The target is nuclear receptor 2C2-associated protein.

Target sequence: MTHSLVCPETVSRVSSVLNRDTRQFGKKHLFDQNEETCWNSDQGPSQWVILEFPQRIRVFQLQIQFQGGFSSRRGHLEGSQGSEALSKIVDFYPEDNNSLQTFPVPAAEVDQLKVTLEDATDFFGRVVIYHLRVLGERV

Starting nanobody, numbered sequentially along the chain: EVQLVESGGGLVQPGRSLTLSCAASGFIFIDYDMGWYRQAPGKQRELVAAIWITLTEIADSVKGRFTISRDNAKNSIYLQMNSLRPEDTALYYCAANQPGVRESYWGQGTQVTVSS

The two are predicted to dock like this:
Amino acid sequence: MTHSLVCPETVSRVSSVLNRDTRQFGKKHLFDQNEETCWNSDQGPSQWVILEFPQRIRVFQLQIQFQGGFSSRRGHLEGSQGSEALSKIVDFYPEDNNSLQTFPVPAAEVDQLKVTLEDATDFFGRVVIYHLRVLGERV
Amino acid sequence: EVQLVESGGGLVQPGRSLTLSCAASGFIFIDYDMGWYRQAPGKQRELVAAIWITLTEIADSVKGRFTISRDNAKNSIYLQMNSLRPEDTALYYCAANQPGVRESYWGQGTQVTVSS
């Protein structure tokens, strides 16, 4: 079975958390594979997730499960290696539904990724994500 | 036994005003975002106005004419519709959503018809 490259050593950060309640709505719920828990952002014009991997990876797919009504019409993936600045890898255009969606990524070797979500379907700019998976190979 | 009951629709002349009400029961009202949607014949349902706590957003197509308000003591939301136009003719629905809770609730709708 192919699994996400996110592991316990992966450092994650998110743009915001609803009411700053990291226990209920925090970033850990992106990766806990629990259908009942999710990351809830706060309001804003865009939302993002940053992942720092302990070693270089080659990414070829991103998977995201939103809550319908709290999704994004447009996003992009950026990546870098070492101390280099982030550079754009790909744009993607999610659908506003509850399904786990798959986005192809041109193969890129990185140790840091930033997923940016724009044009939220919620009027207040909130996004809700149950699962965020990064598929590829460890280098 | 969640219920959202819309009222206040009807037939009105262009340029007139109408107030829609939505009474909610069966859930903890203050925990939910509330909104008004509308669906005209042959068109997709569209979000008209939303309220989260005290923050409000109004769709561009009705901005300046419609306002949304919330009365937590009555578990109700309201849509004040001013300067009504024939293109506002639609079935208006009340809806309740909560981020992180997949279940959403919808009312049966109240018809608004704007014509001479």

All structures and outcomes here are computational predictions, and none has been measured in the laboratory.

## Variant 1: P99→Y

The change P99→Y replaces a proline in the binder's CDR3 that rests against target F70 and makes a backbone hydrogen bond to target N40. The variant is predicted to bind less tightly than the starting design, which is retained. No reliable binding geometry emerges, possibly because a tyrosine ring needs more room than this site offers.

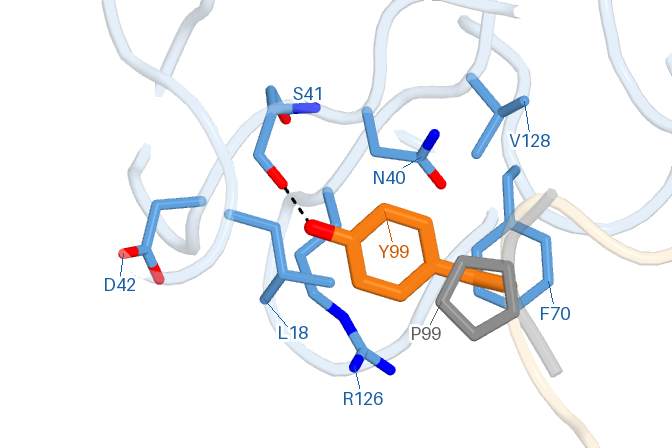
P99→Y, with the old side chain in gray, the new one in orange, and target residues including N40 and F70 in blue. Each close-up shows one of several predicted models, with close polar atoms joined by dashes; the discussion ignores those that don't recur across predictions.

## Variant 2: V101→W

Binder V101 hydrogen bonds through its backbone to target Q67, and V101→W gives it a much larger side chain. The change appears unfavorable to predicted binding and is dropped. The new contacts are uncertain. Tryptophan has the same backbone groups as valine, so the side chain may matter through its effect on how the loop sits.

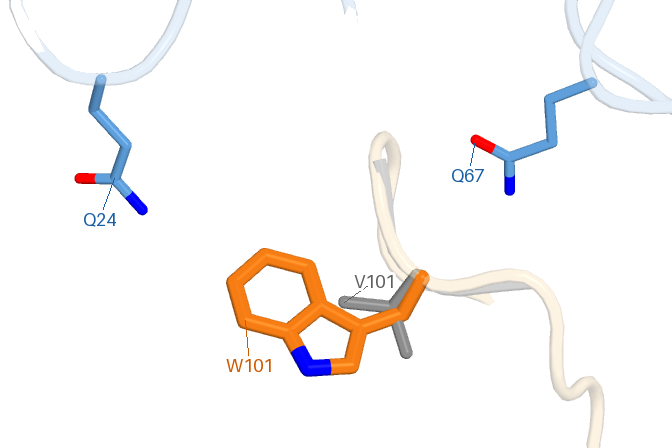
V101→W beside target Q24 and Q67.

## Variant 3: I51→V + V101→G

This variant shortens I51, a CDR2 residue that grazes target F124, and removes the side chain of V101, the backbone partner of target Q67. Upon I51→V + V101→G, the complex is predicted to form less readily, and neither change is kept. The binder cannot be placed with confidence. Glycine may loosen CDR3, although its effect cannot be separated from that of I51→V.

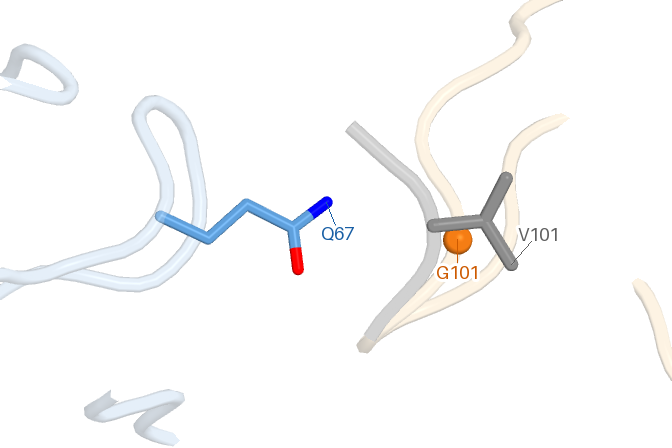
V101→G beside target Q67.

## Variant 4: F29→V + N97→I

In F29→V + N97→I, the first change affects a CDR1 residue with no consistent target contact, and the second a CDR3 residue lying against target F70. Predicted affinity is about level with the starting design, which stays in place. Binder I97 still meets F70, and V29 remains unengaged. A close approach of like charges between binder D33 and target D122 disappears, without evident net benefit.

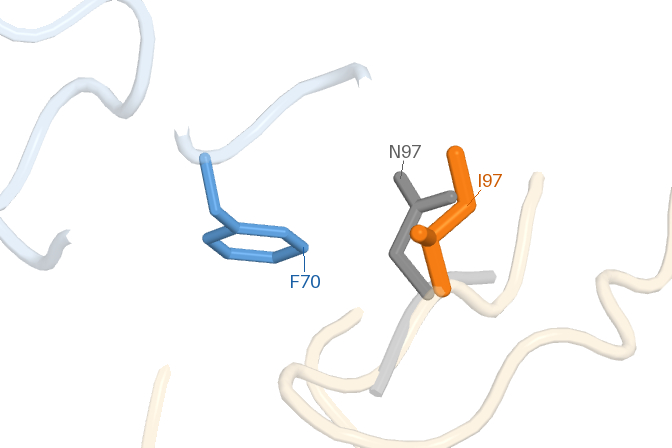
N97→I next to target F70.

## Variant 5: N97→T

The single change N97→T puts a small, branched, polar residue in place of the asparagine touching target F70. This variant is expected to bind about as well as the best design so far and is not adopted. Threonine preserves the contact, which suggests that the asparagine amide makes no essential interaction.

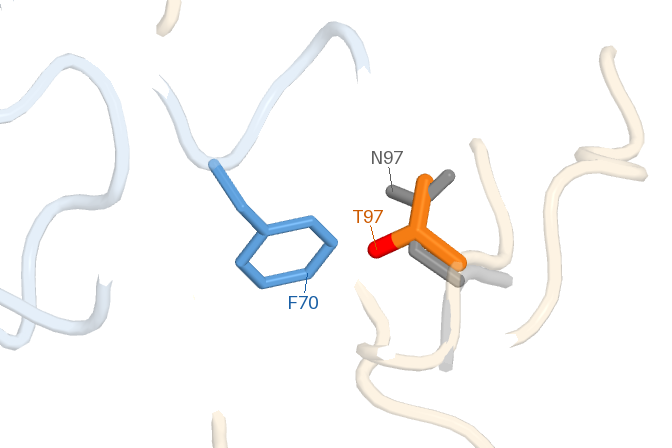
N97→T next to target F70.

## Variant 6: V101→D

V101→D introduces a negative charge where the binder's backbone bonds to target Q67. In the prediction, the change seems to hinder binding, so valine stays. No dependable contacts can be read from the model. Given the tryptophan and glycine variants as well, a plausible inference is that compact, β-branched valine holds the backbone in a shape suited to Q67.

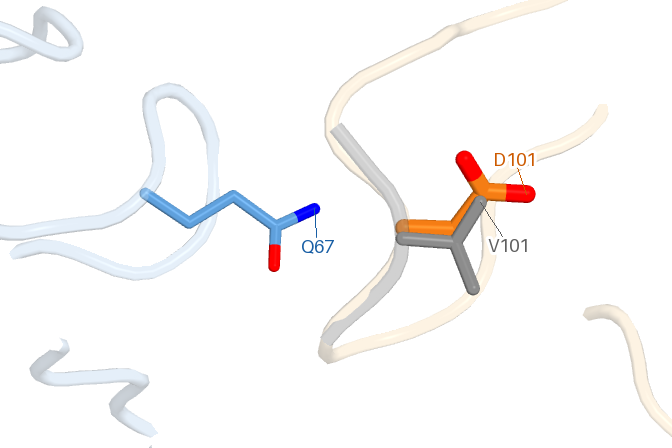
V101→D beside target Q67.

## Variant 7: R102→S

Binder R102 forms a salt bridge with target E35 and lies against target Y130. Upon R102→S, the modelled complex forms less readily, and the change is set aside. The resulting arrangement is uncertain, but serine has neither the charge to pair with E35 nor, probably, the length to cover Y130.

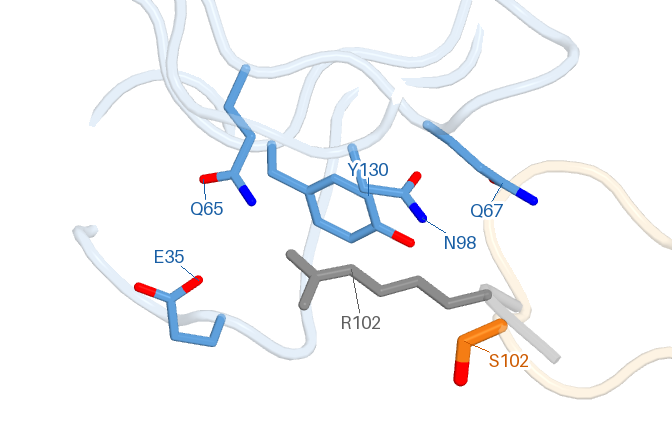
R102→S among target residues including E35 and Y130.

## Variant 8: I51→W + G100→H

I51→W + G100→H enlarges two binder residues: I51, at the edge of target F124, and G100, whose backbone hydrogen bonds to target Q67 and Y130. The result is a predicted loss of affinity, and the pair is discarded. The binder has no well-defined placement. Histidine may crowd a close backbone approach, or tryptophan may disturb the nanobody's own packing.

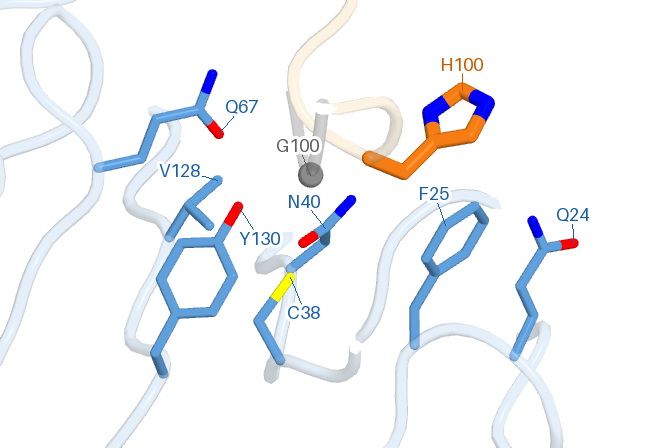
G100→H, laid onto the earlier design's pose, near target N40, Q67 and Y130.

## Variant 9: D33→Y + W52→F

Binder D33 forms a salt bridge with target R126 while sitting near the like-charged target D122, and binder W52 contacts target L18, Q43, F124 and R126. The D33→Y + W52→F variant is predicted to bind less tightly than the best design so far and is not kept. Its contacts are unresolved. Losing the charge pair and shrinking the aromatic surface could each outweigh any relief of repulsion.

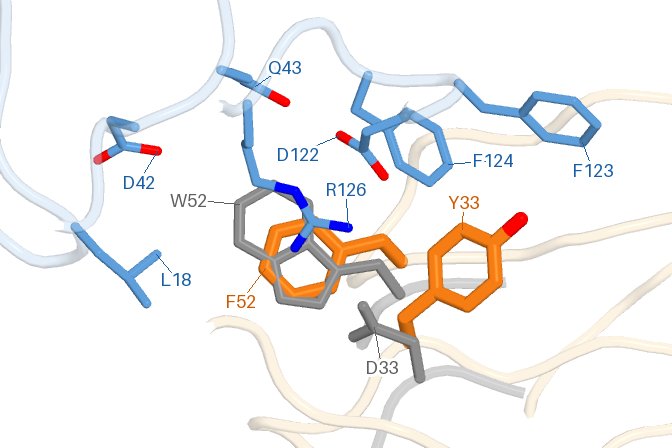
D33→Y + W52→F with target L18, Q43, D122, F124 and R126.

## Variant 10: A59→E + V101→Y

A59→E + V101→Y adds a charge at a CDR2 position that skims target F123, and a ring at the position bonded to target Q67. The combination appears detrimental to computed binding and is left behind. No trustworthy geometry results. The outcome agrees with the other replacements of V101, though the glutamate may also contribute.

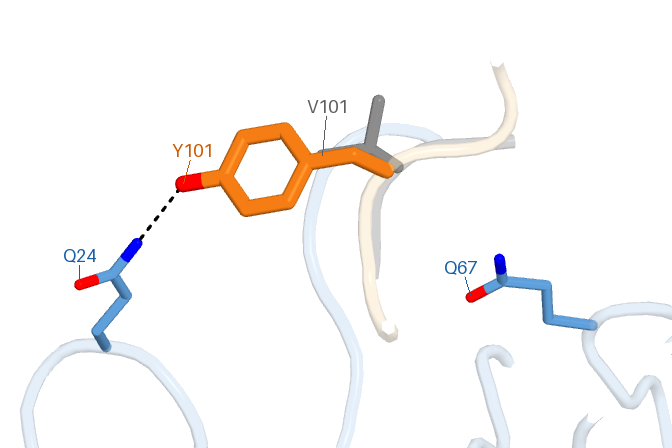
V101→Y beside target Q24 and Q67.

## Variant 11: D33→S + G100→A

Here the binder gives up the D33 charge that pairs with target R126 and gains a methyl group at G100, the backbone partner of target Q67 and Y130. Upon D33→S + G100→A, the complex is expected to form less readily, so the starting design still stands. The interface cannot be modelled reliably. Either the missing salt bridge or a need for glycine at position 100 could be responsible.

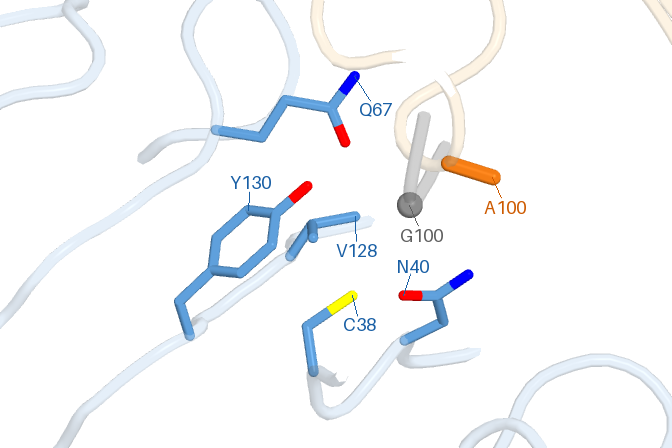
G100→A, superimposed on the earlier design's pose, near target N40, Q67 and Y130.

## Variant 12: I58→Y + P99→A

I58→Y + P99→A alters a CDR2 residue in marginal contact with target F123 and the proline that engages target N40 and F70. The variant shows a predicted gain in affinity and becomes the best design so far. Binder Y58 remains peripheral, while A99 keeps both the backbone bond to N40 and the contact with F70. These unchanged contacts do not explain the gain. Alanine may fit a confined site more easily, but neither change is tested alone.

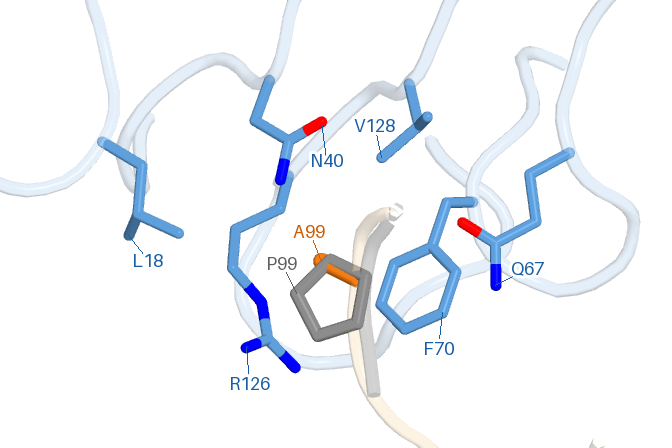
P99→A among target residues including N40 and F70.

## Variant 13: T56→V + E57→T

In the binder's CDR2, T56 brushes target F124, and E57 lies against target F123 and F124. The T56→V + E57→T variant is predicted to bind about as well as the best design so far and is not carried forward. Both new residues reproduce the old contacts, suggesting that the two phenylalanines have no particular need for glutamate.

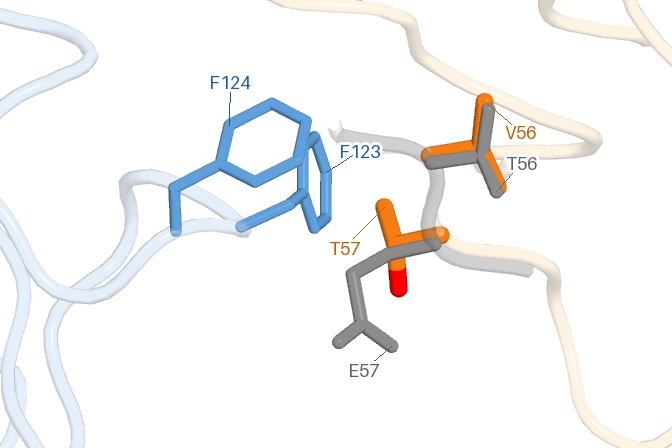
T56→V + E57→T beside target F123 and F124.

## Variant 14: E57→G + R102→K

E57→G + R102→K removes the side chain lying on target F123 and F124 and exchanges the arginine at target E35 and Y130 for another cation. The pair appears favorable to predicted binding, and both changes are kept. Binder G57 now scarcely reaches the phenylalanines, and K102 stays against Y130 without a salt bridge in this model. The contacts alone do not account for the improvement. Removing an acid from beside an aromatic patch may help, but threonine at position 57 brings no gain in variant 13, and lysine could equally be responsible.

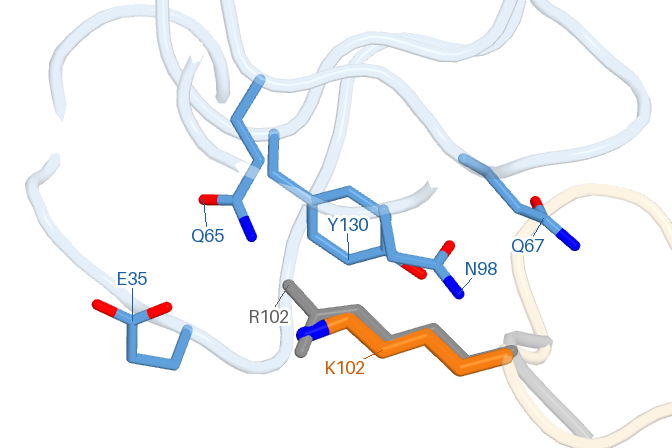
R102→K among target residues including E35 and Y130.

## Variant 15: A99→V + V101→L

Binder A99 engages target N40 and F70, and V101 bonds to target Q67. Upon A99→V + V101→L, which modestly enlarges both, the complex is predicted to form far less readily, and the pair is rejected. No convincing bound arrangement remains. This stretch of CDR3 seems sensitive to even conservative additions of bulk, although the loss cannot be assigned to one position.

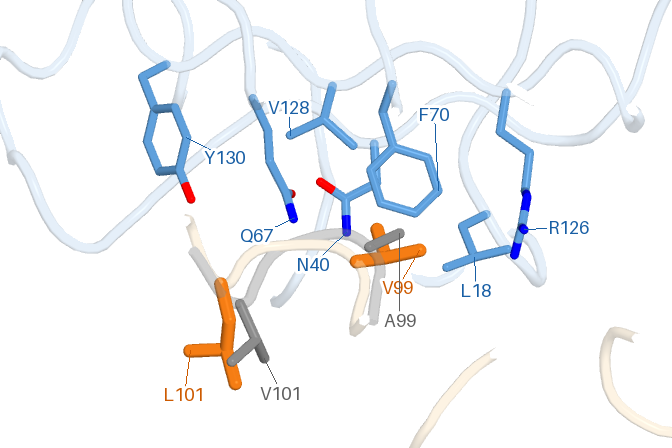
A99→V + V101→L with target residues including N40, Q67 and F70.

## Variant 16: W52→D + A59→W

W52→D + A59→W replaces the tryptophan spanning target L18, Q43, F124 and R126, together with the alanine at the fringe of target F123. The predicted loss of affinity is large, and neither change is retained. The new contacts cannot be established. A small acid is probably a poor substitute for a broad ring on this partly hydrophobic surface, and bulk at position 59 may add to the cost.

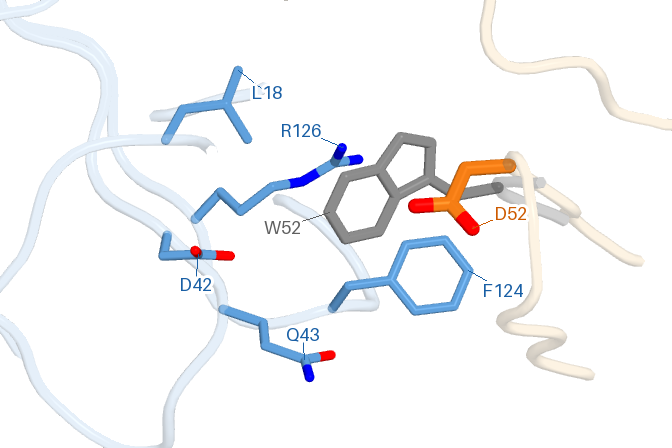
W52→D with target L18, Q43, F124 and R126.

## Variant 17: N97→L

N97→L replaces the asparagine against target F70 with a nonpolar residue of similar shape. The variant is predicted to bind more tightly than the best design so far and is adopted. Leucine keeps the F70 contact and plausibly complements the ring better. Since the isoleucine and threonine variants are neutral, shape may matter as well as hydrophobicity, though those were made in an earlier background.

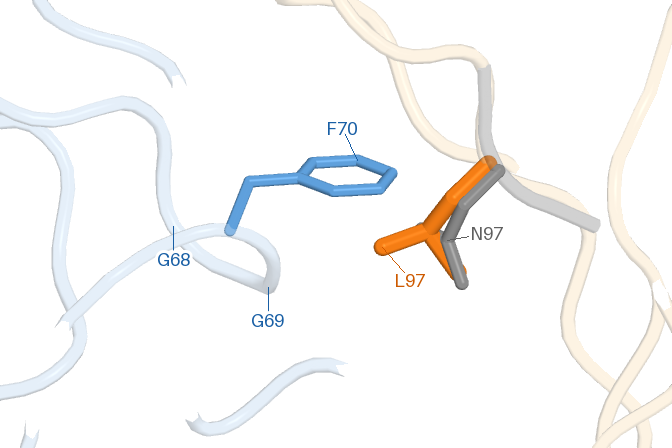
N97→L beside target G68, G69 and F70.

## The resulting design and the target's preferences

The best design overall is variant 17, which carries E57→G + I58→Y + N97→L + P99→A + R102→K. Its predicted binding is far better than that of the start, and its interface is modelled with moderate confidence.

Final sequence: EVQLVESGGGLVQPGRSLTLSCAASGFIFIDYDMGWYRQAPGKQRELVAAIWITLTGYADSVKGRFTISRDNAKNSIYLQMNSLRPEDTALYYCAALQAGVKESYWGQGTQVTVSS

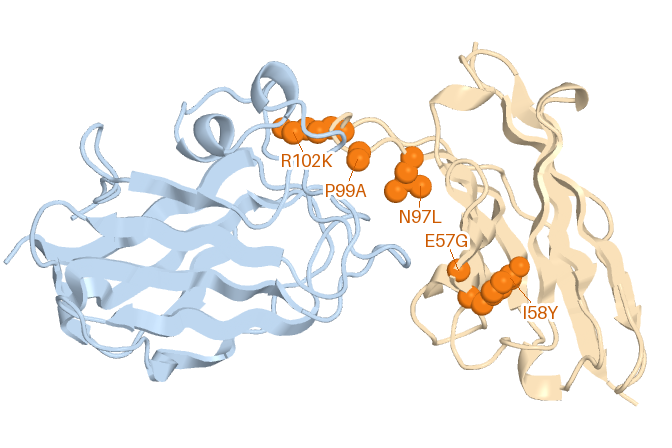
The whole final complex, with the target in pale blue, the binder in pale orange, and side chains that differ from the start as orange spheres.

The predictions favor a binder whose CDR3 backbone lies close along the target, with Q98, G100 and V101 hydrogen bonding to target Q67. Leucine at position 97 and a small residue such as alanine at 99 suit target F70. Glycine at 100 and valine at 101 are best retained, although the evidence for glycine comes only from paired changes. Position 102 appears to need a long cation, and in the final model K102 both contacts target Y130 and forms the salt bridge with target E35.

The rest of the modelled interface centers on binder W52, which covers target L18, Q43, F124 and R126. Nonpolar binder residues L47, A50 and L55 meet the patch formed by target F123 and F124, and binder D33 pairs with R126, while position 57 can do without a side chain. The predictions argue against adding bulk at positions 99 to 101, placing an acid at 101 or a short neutral residue at 102, and, on the evidence of paired changes, replacing W52 or D33.